# Mutations in a minibinder against a DUF4031 domain-containing protein

The target was a DUF4031 domain-containing protein.

Target sequence: MTVYVDDMRMPARVGRFNARWSHLLADTDEELHAFADQLGLRRSWHQKPGTAISHYDVTDTKRELAIRLGAVPINYMGEQSRALIRRKRAELAGHSTAEPRGQGGRR

Starting binder sequence: NNEFSNTFLKAQVFYLKKTNQYKIIVRVFRNDGGKDYLIWKFTTYLDADDKEDLEAYLDFLDLFPKRFKKSVKKLKKTLRKLFQ

Modelled complex:
């Protein structure tokens, strides 16, 4: 399981919470959701599903807990973070070229 | 409490000839009483010939709060032109 948390820590209001915010990301959405459950995050707070930047917003408190639970700290927009996104973009590109899923009239 | 009511994002892009890189500085300010206060800043260096790294950077820009969507779009447009 490989889950990451960045260090953006931007002051902002997200929903009803006024805090410093960073991002929880993972190699896959499945890993991301499993880890988010451990942090007590609601599934409805998931952002950008199915994209390379699929994530949850986390406060400093949740960020600190995530690190204690094994999330890898990464620098926001740093080389590690961009490398993660490059890998996920490549995987998604390979996925979208792998096969059509539908059934509609093209079968 | 509306922490973002008076906030705005400014970005600067510099070309560094010696390393063939773009230096990108993103700043967020809050205007209070007619004076701008810097509340967040981040600097990134991108190799000018690495379009894959650019695309990753552009994706990370979409993590900014939606309030800054117009400024982010402008920065993305500028960077895409520079990397053509």
């Amino acid at each position: 399981m490989t889950v990451y948390v960045d260090d953006m820590r931007m002051p902002a209001r997200v929903g009803r919470f006024n805090a410093r915010w960073s991002h929880l990301l993972a190699d896959t959405d499945e890993e991301l959701h499993a880890f988010a459950d451990q942090l007590g995050l609601r599934r409805s707070w998931h952002q950008k599903p199915g994209t390379a930047i699929s994530h949850y917003d986390v406060t400093d408190t949740k960020r600190e807990l995530a690190i204690r639970l094994g999330a890898v700290p990464i620098n926001y927009m740093g080389e590690q973070s961009r490398a993660l996104i490059r890998r996920k973009r490549a995987e998604l590109a390979g996925h979208s070229t792998a096969e059509p899923r539908g059934q509609g009239g093209r079968r | 409490n509306n922490e973002f009511s008076n906030t705005f994002l400014k970005a600067q892009v510099f070309y560094l000839k010696k390393t063939n890189q773009y230096k990108i500085i993103v700043r967020v300010f809050r205007n209070d009483g007619g004076k701008d206060y810097l509340i967040w800043k981040f600097t990134t260096y991108l190799d000018a010939d690495d379009k894959e790294d650019l695309e990753a950077y552009l994706d990370f820009l979409d993590l900014f709060p939606k309030r800054f969507k117009k400024s982010v779009k402008k920065l993305k447009k500028t960077l895409r032109k520079l990397f053509q």

All structures and binding effects described here came from computation, not from measurement.

1. The first mutant, L63M in the binder's first helix, ranked about the same as the starting design, which was kept. Leucine had rested against target H23, I53, H55 and Y76, and methionine retained all of these except Y76. This largely nonpolar patch apparently accepted a more flexible side chain of similar size.

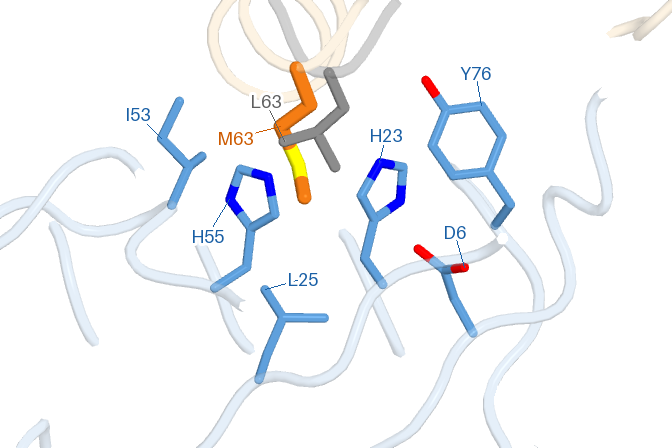
L63M is shown with the old side chain in gray, the new one in orange, and target D6, H23, L25, I53, H55 and Y76 in blue. Dashes in these pictures mark polar contacts in a single prediction; only those that persist from model to model count as bonds in the text.

2. E55L, in the same helix, left predicted binding essentially unchanged and was not kept. Glutamate had formed a salt bridge with target R89, whereas leucine simply lay against that arginine. Either the charge pair contributed little, or nonpolar contact made up for its loss.

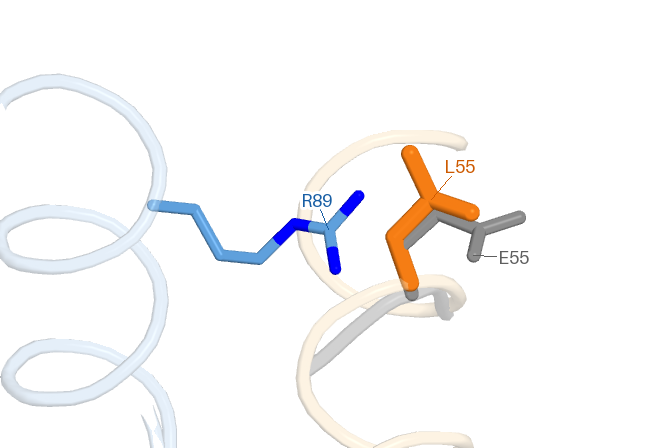
E55L is shown beside target R89.

3. E3N, in the binder's N-terminal loop, made no real difference to the ranking and was set aside. Glutamate had leaned on target N18, which asparagine only grazed. Farther away, the backbone of binder L63 gained a hydrogen bond to target H23, without any net benefit.

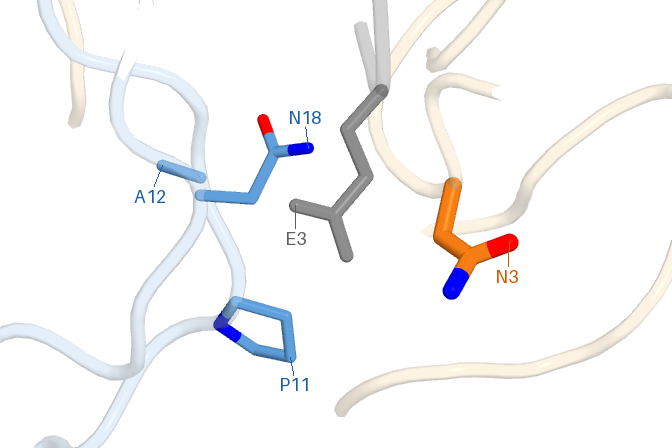
E3N is shown with target P11, A12 and N18.

4. P65L, in the loop after the first helix, was predicted to destabilize the complex, so proline stayed. Proline had sat against target M10, but leucine found no lasting partner, and binder F4 also lost contact with target P11. Because its ring restricts the backbone, proline may have held this loop in a shape that fitted against the methionine.

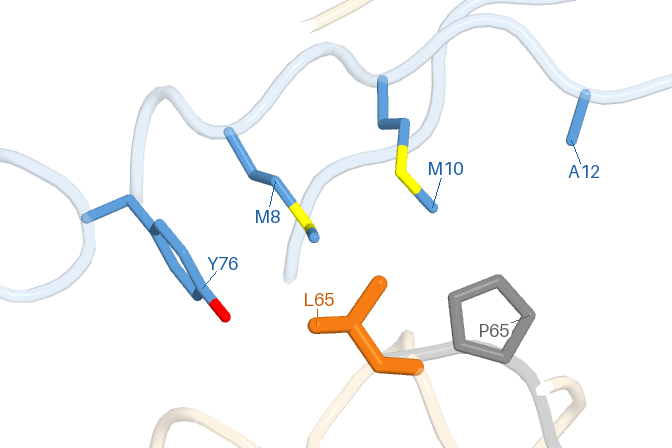
P65L is shown with target M8, M10, A12 and Y76.

5. L46W, in the binder's third strand, ranked better and became the best design so far. Leucine had touched target R82, yet tryptophan made no consistent contact with the target. Elsewhere, the backbone of binder L63 gained a hydrogen bond to target H23, while binder W40 lost contact with target Y76. These contacts did not readily explain the gain; perhaps the larger ring improved packing within the binder.

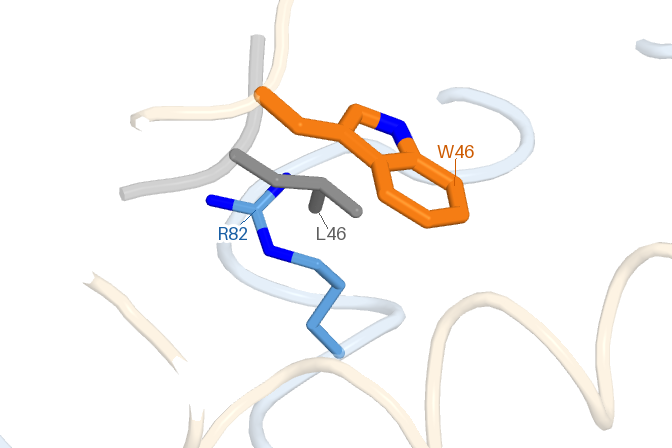
L46W is shown near target R82.

6. N1T, made on the L46W design, ranked level with it and was not carried forward. Asparagine at the binder's N-terminus had no regular target partner, and threonine only brushed target R13 and G15, probably too lightly to matter.

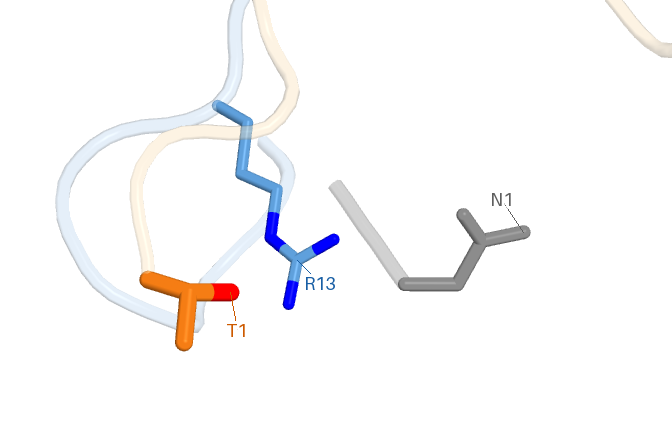
N1T is shown near target R13, with the old binder laid onto the new pose.

7. With F60L, in the first helix, predicted binding was stronger, and L46W/F60L became the best design so far. Leucine preserved the hydrogen bond from its backbone to target Y76, along with contacts to target M77, S81, R82 and I85. It gave up phenylalanine's packing against Y76, and binder D59 lost touch with target I53. A gain despite these losses suggested that the aromatic ring had been too bulky or rigid for the site.

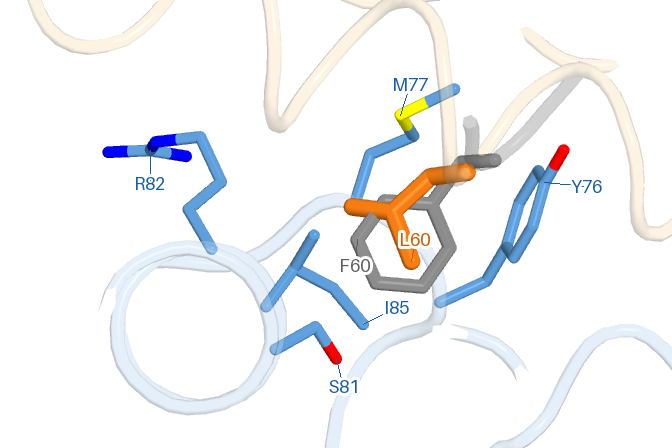
F60L is shown among target Y76, M77, S81, R82 and I85.

8. N1S was neither superior nor inferior to L46W/F60L by the score, so asparagine remained. Neither side chain engaged the target in a sustained way, as might be expected at a mobile chain end.

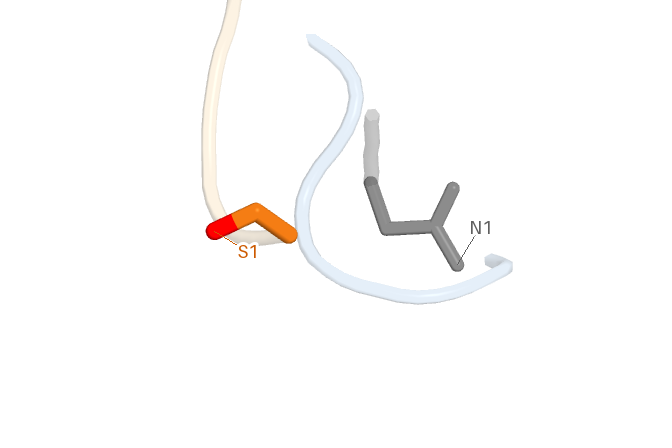
N1S is shown with the old binder overlaid on the new pose and no target residue near enough to draw.

9. E55Q ranked about even with the best design so far and was dropped. Glutamine, similar in shape to glutamate but uncharged, stayed against target R89 without the salt bridge. Together with E55L, this suggested that the charge at binder position 55 was dispensable, possibly because binder D59 paired with the same arginine.

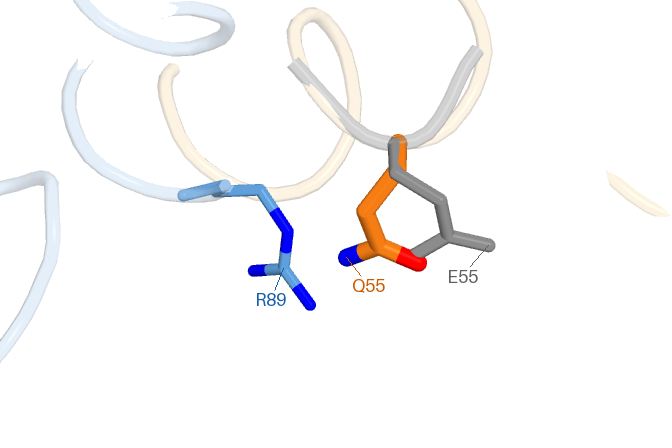
E55Q is shown beside target R89.

10. N2D, in the N-terminal loop, had no clear effect on predicted binding and was not kept. Aspartate, like asparagine, only skimmed target R13, and its negative charge produced no salt bridge. Neighboring binder E3 gained a hydrogen bond between its backbone and that of target R13, which did not lift the ranking.

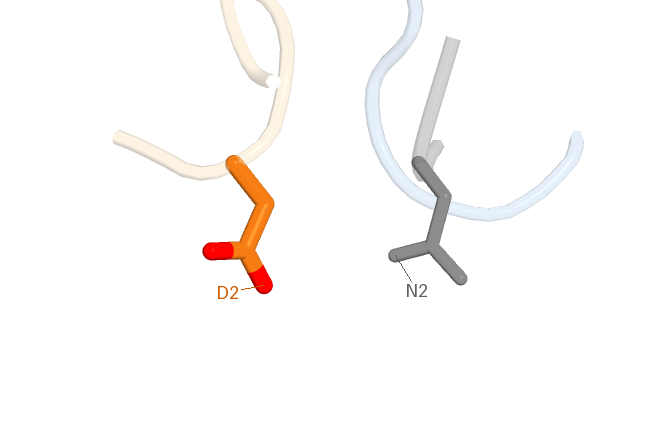
N2D is shown with the old binder superimposed on the new pose and no target residue within drawing range.

11. N2K also left the ranking, and the best design so far, as they were. Lysine lost even the faint contact that asparagine had made with target R13. With both charges tolerated, electrostatics seemed to matter little at this binder position.

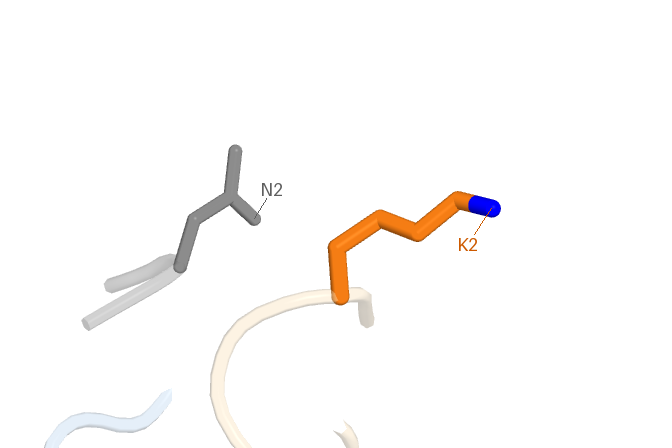
N2K is shown with the old binder laid onto the new pose and no target residue close enough to include.

12. D59Y, in the first helix, was less likely to bind, by the model, and was rejected. Aspartate had touched target I85 and R89 and formed a salt bridge with the latter. Tyrosine still touched both and also reached target A52 and I53, but the salt bridge disappeared, as did the one from binder E55 to R89. The added surface probably could not repay the loss of both acidic partners of that arginine.

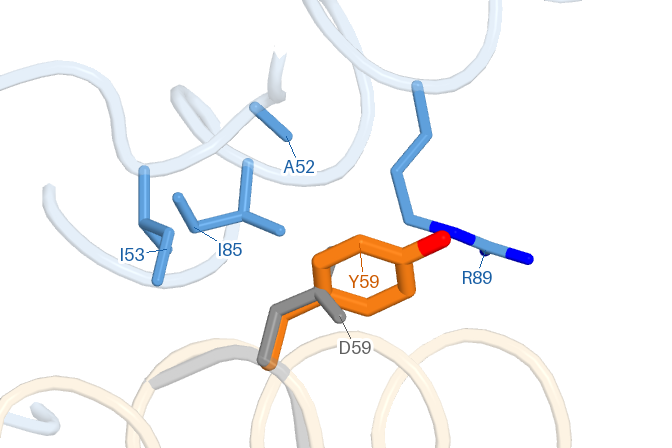
D59Y is shown with target A52, I53, I85 and R89.

13. F42R, in the third strand, ranked much like the best design so far and was not adopted. Phenylalanine had lain against target Y76 and M77. Arginine instead formed a salt bridge with target D7 and hydrogen bonds to the backbone of target D7 and M8. Binder E3 gained the backbone hydrogen bond with target R13 and contact with target V14, and binder F4 reached target M10. The new interactions may have just balanced the lost packing and the cost of removing water from charged groups.

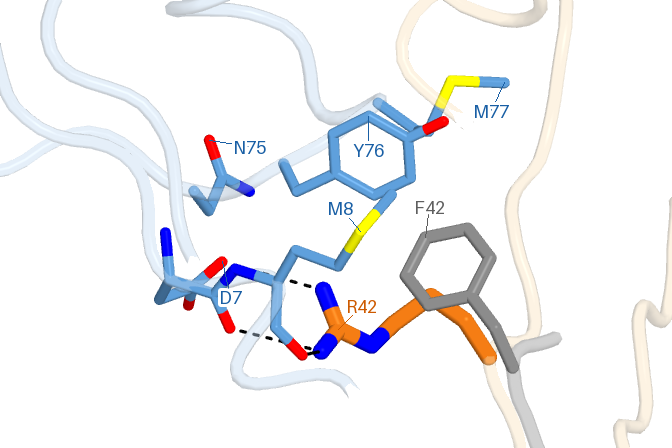
F42R is shown with target D7, M8, N75, Y76 and M77.

14. F42V was predicted to stabilize the complex, making F42V/L46W/F60L the best design so far. Valine gave up phenylalanine's contacts with target Y76 and M77 and made no persistent ones of its own, and binder F64 also lost contact with Y76. Meanwhile, binder E3 gained the backbone hydrogen bond with target R13 and settled against target V14 and W21. The benefit was therefore probably indirect: valine, which is small and well suited to strands, may have let the binder seat more comfortably.

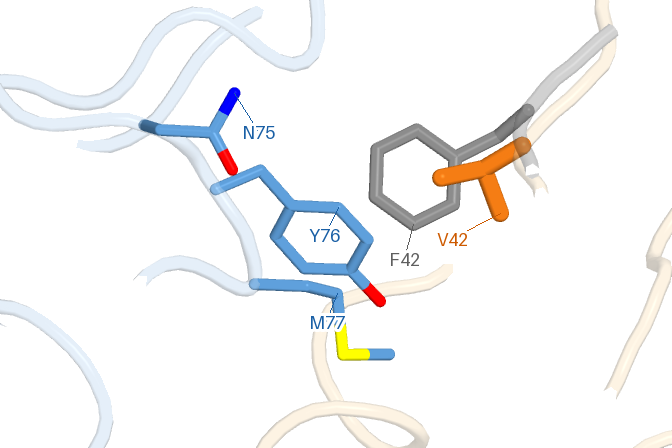
F42V is shown with target N75, Y76 and M77.

15. N2A, made on this triple mutant, was about as likely to bind, by the model, and was not retained. Alanine had the same glancing contact with target R13 as asparagine. Acidic, basic and small nonpolar replacements had now all been neutral, so this binder side chain appeared to contribute little.

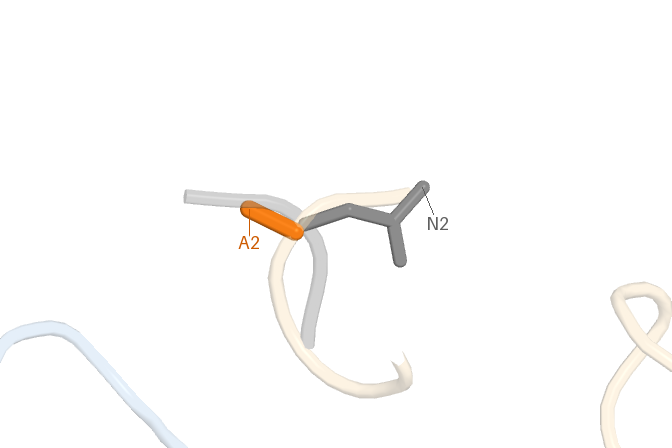
N2A is shown with no target residue near enough to draw.

16. L60F ranked far worse than the best design so far, and leucine stayed. The restored phenylalanine kept leucine's contacts and again packed against target Y76. Binder F4 reached target R13, binder W46 met target M77, and the backbone of binder Y45 formed a hydrogen bond to target R82. However, binder E3 lost its backbone hydrogen bond with target R13 and its contacts with target V14 and W21. In agreement with F60L, the ring seemed to fit poorly, perhaps shifting the whole binder on the target.

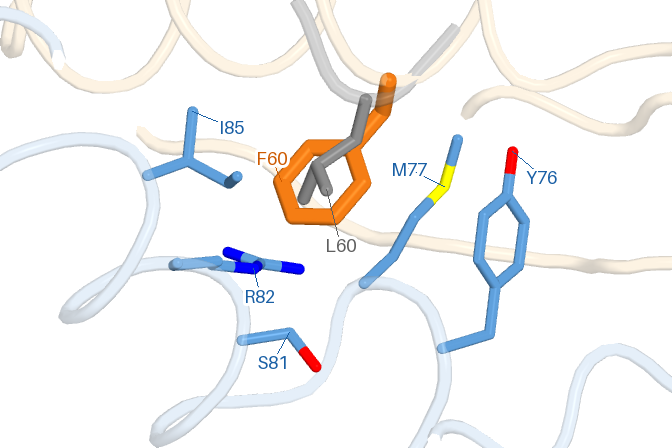
L60F is shown among target Y76, M77, S81, R82 and I85.

17. L63F was inferior by the score and was not kept. Phenylalanine retained leucine's packing against target H23, I53, H55 and Y76 and added target M8, while binder V42 came to touch target M77. But the hydrogen bond from the backbone at position 63 to target H23 was lost, and binder E3 again lost its backbone bond with target R13 and its hold on target V14 and W21. Since methionine had been tolerated in the starting design, the likely problem was the ring's bulk and rigidity.

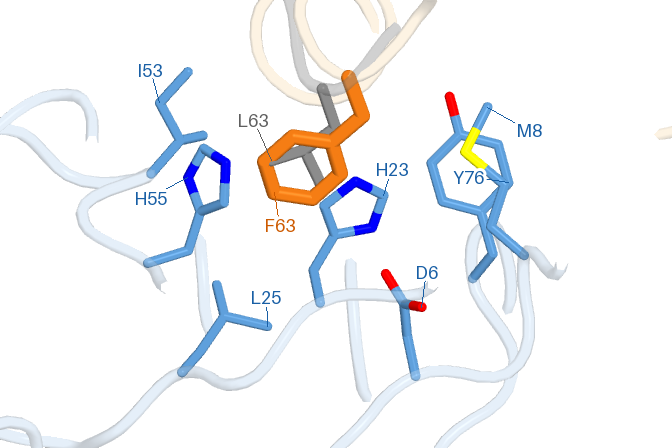
L63F is shown with target D6, M8, H23, L25, I53, H55 and Y76.

The best design overall was F42V/L46W/F60L, which ranked far better than the starting design and had a confidently predicted interface.

Final binder sequence: NNEFSNTFLKAQVFYLKKTNQYKIIVRVFRNDGGKDYLIWKVTTYWDADDKEDLEAYLDLLDLFPKRFKKSVKKLKKTLRKLFQ

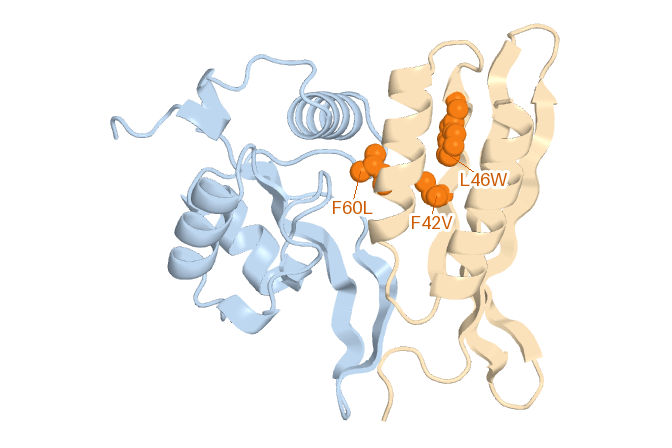
The whole final complex is shown with the target in pale blue, the binder in pale orange, and the side chains changed by F42V/L46W/F60L as orange spheres.

Against this target, the predictions favored a binder helix with medium-sized aliphatic side chains. Binder L60 lay against target M77, S81, R82 and I85, and binder L63 against target H23, I53, H55 and Y76, and their backbones formed hydrogen bonds to Y76 and H23, respectively. Acidic residues on that helix met the target's arginines, binder D53 pairing with R82 and R86, and binder D59 with R89. Around target M10, binder F4, V28, W40, F64 and P65 formed a nonpolar cluster, although only the proline was tested.

In the binder's third strand, the predictions preferred valine at position 42 and tryptophan at 46, even without firm target contact. They were indifferent to the replacements tried at binder positions 1, 2 and 55, and to E3N, which was tested before that residue had settled against target R13, V14 and W21. What they disfavored was leucine in place of binder P65 and aromatic rings at binder positions 59, 60 and 63, even though those rings touched more of the target.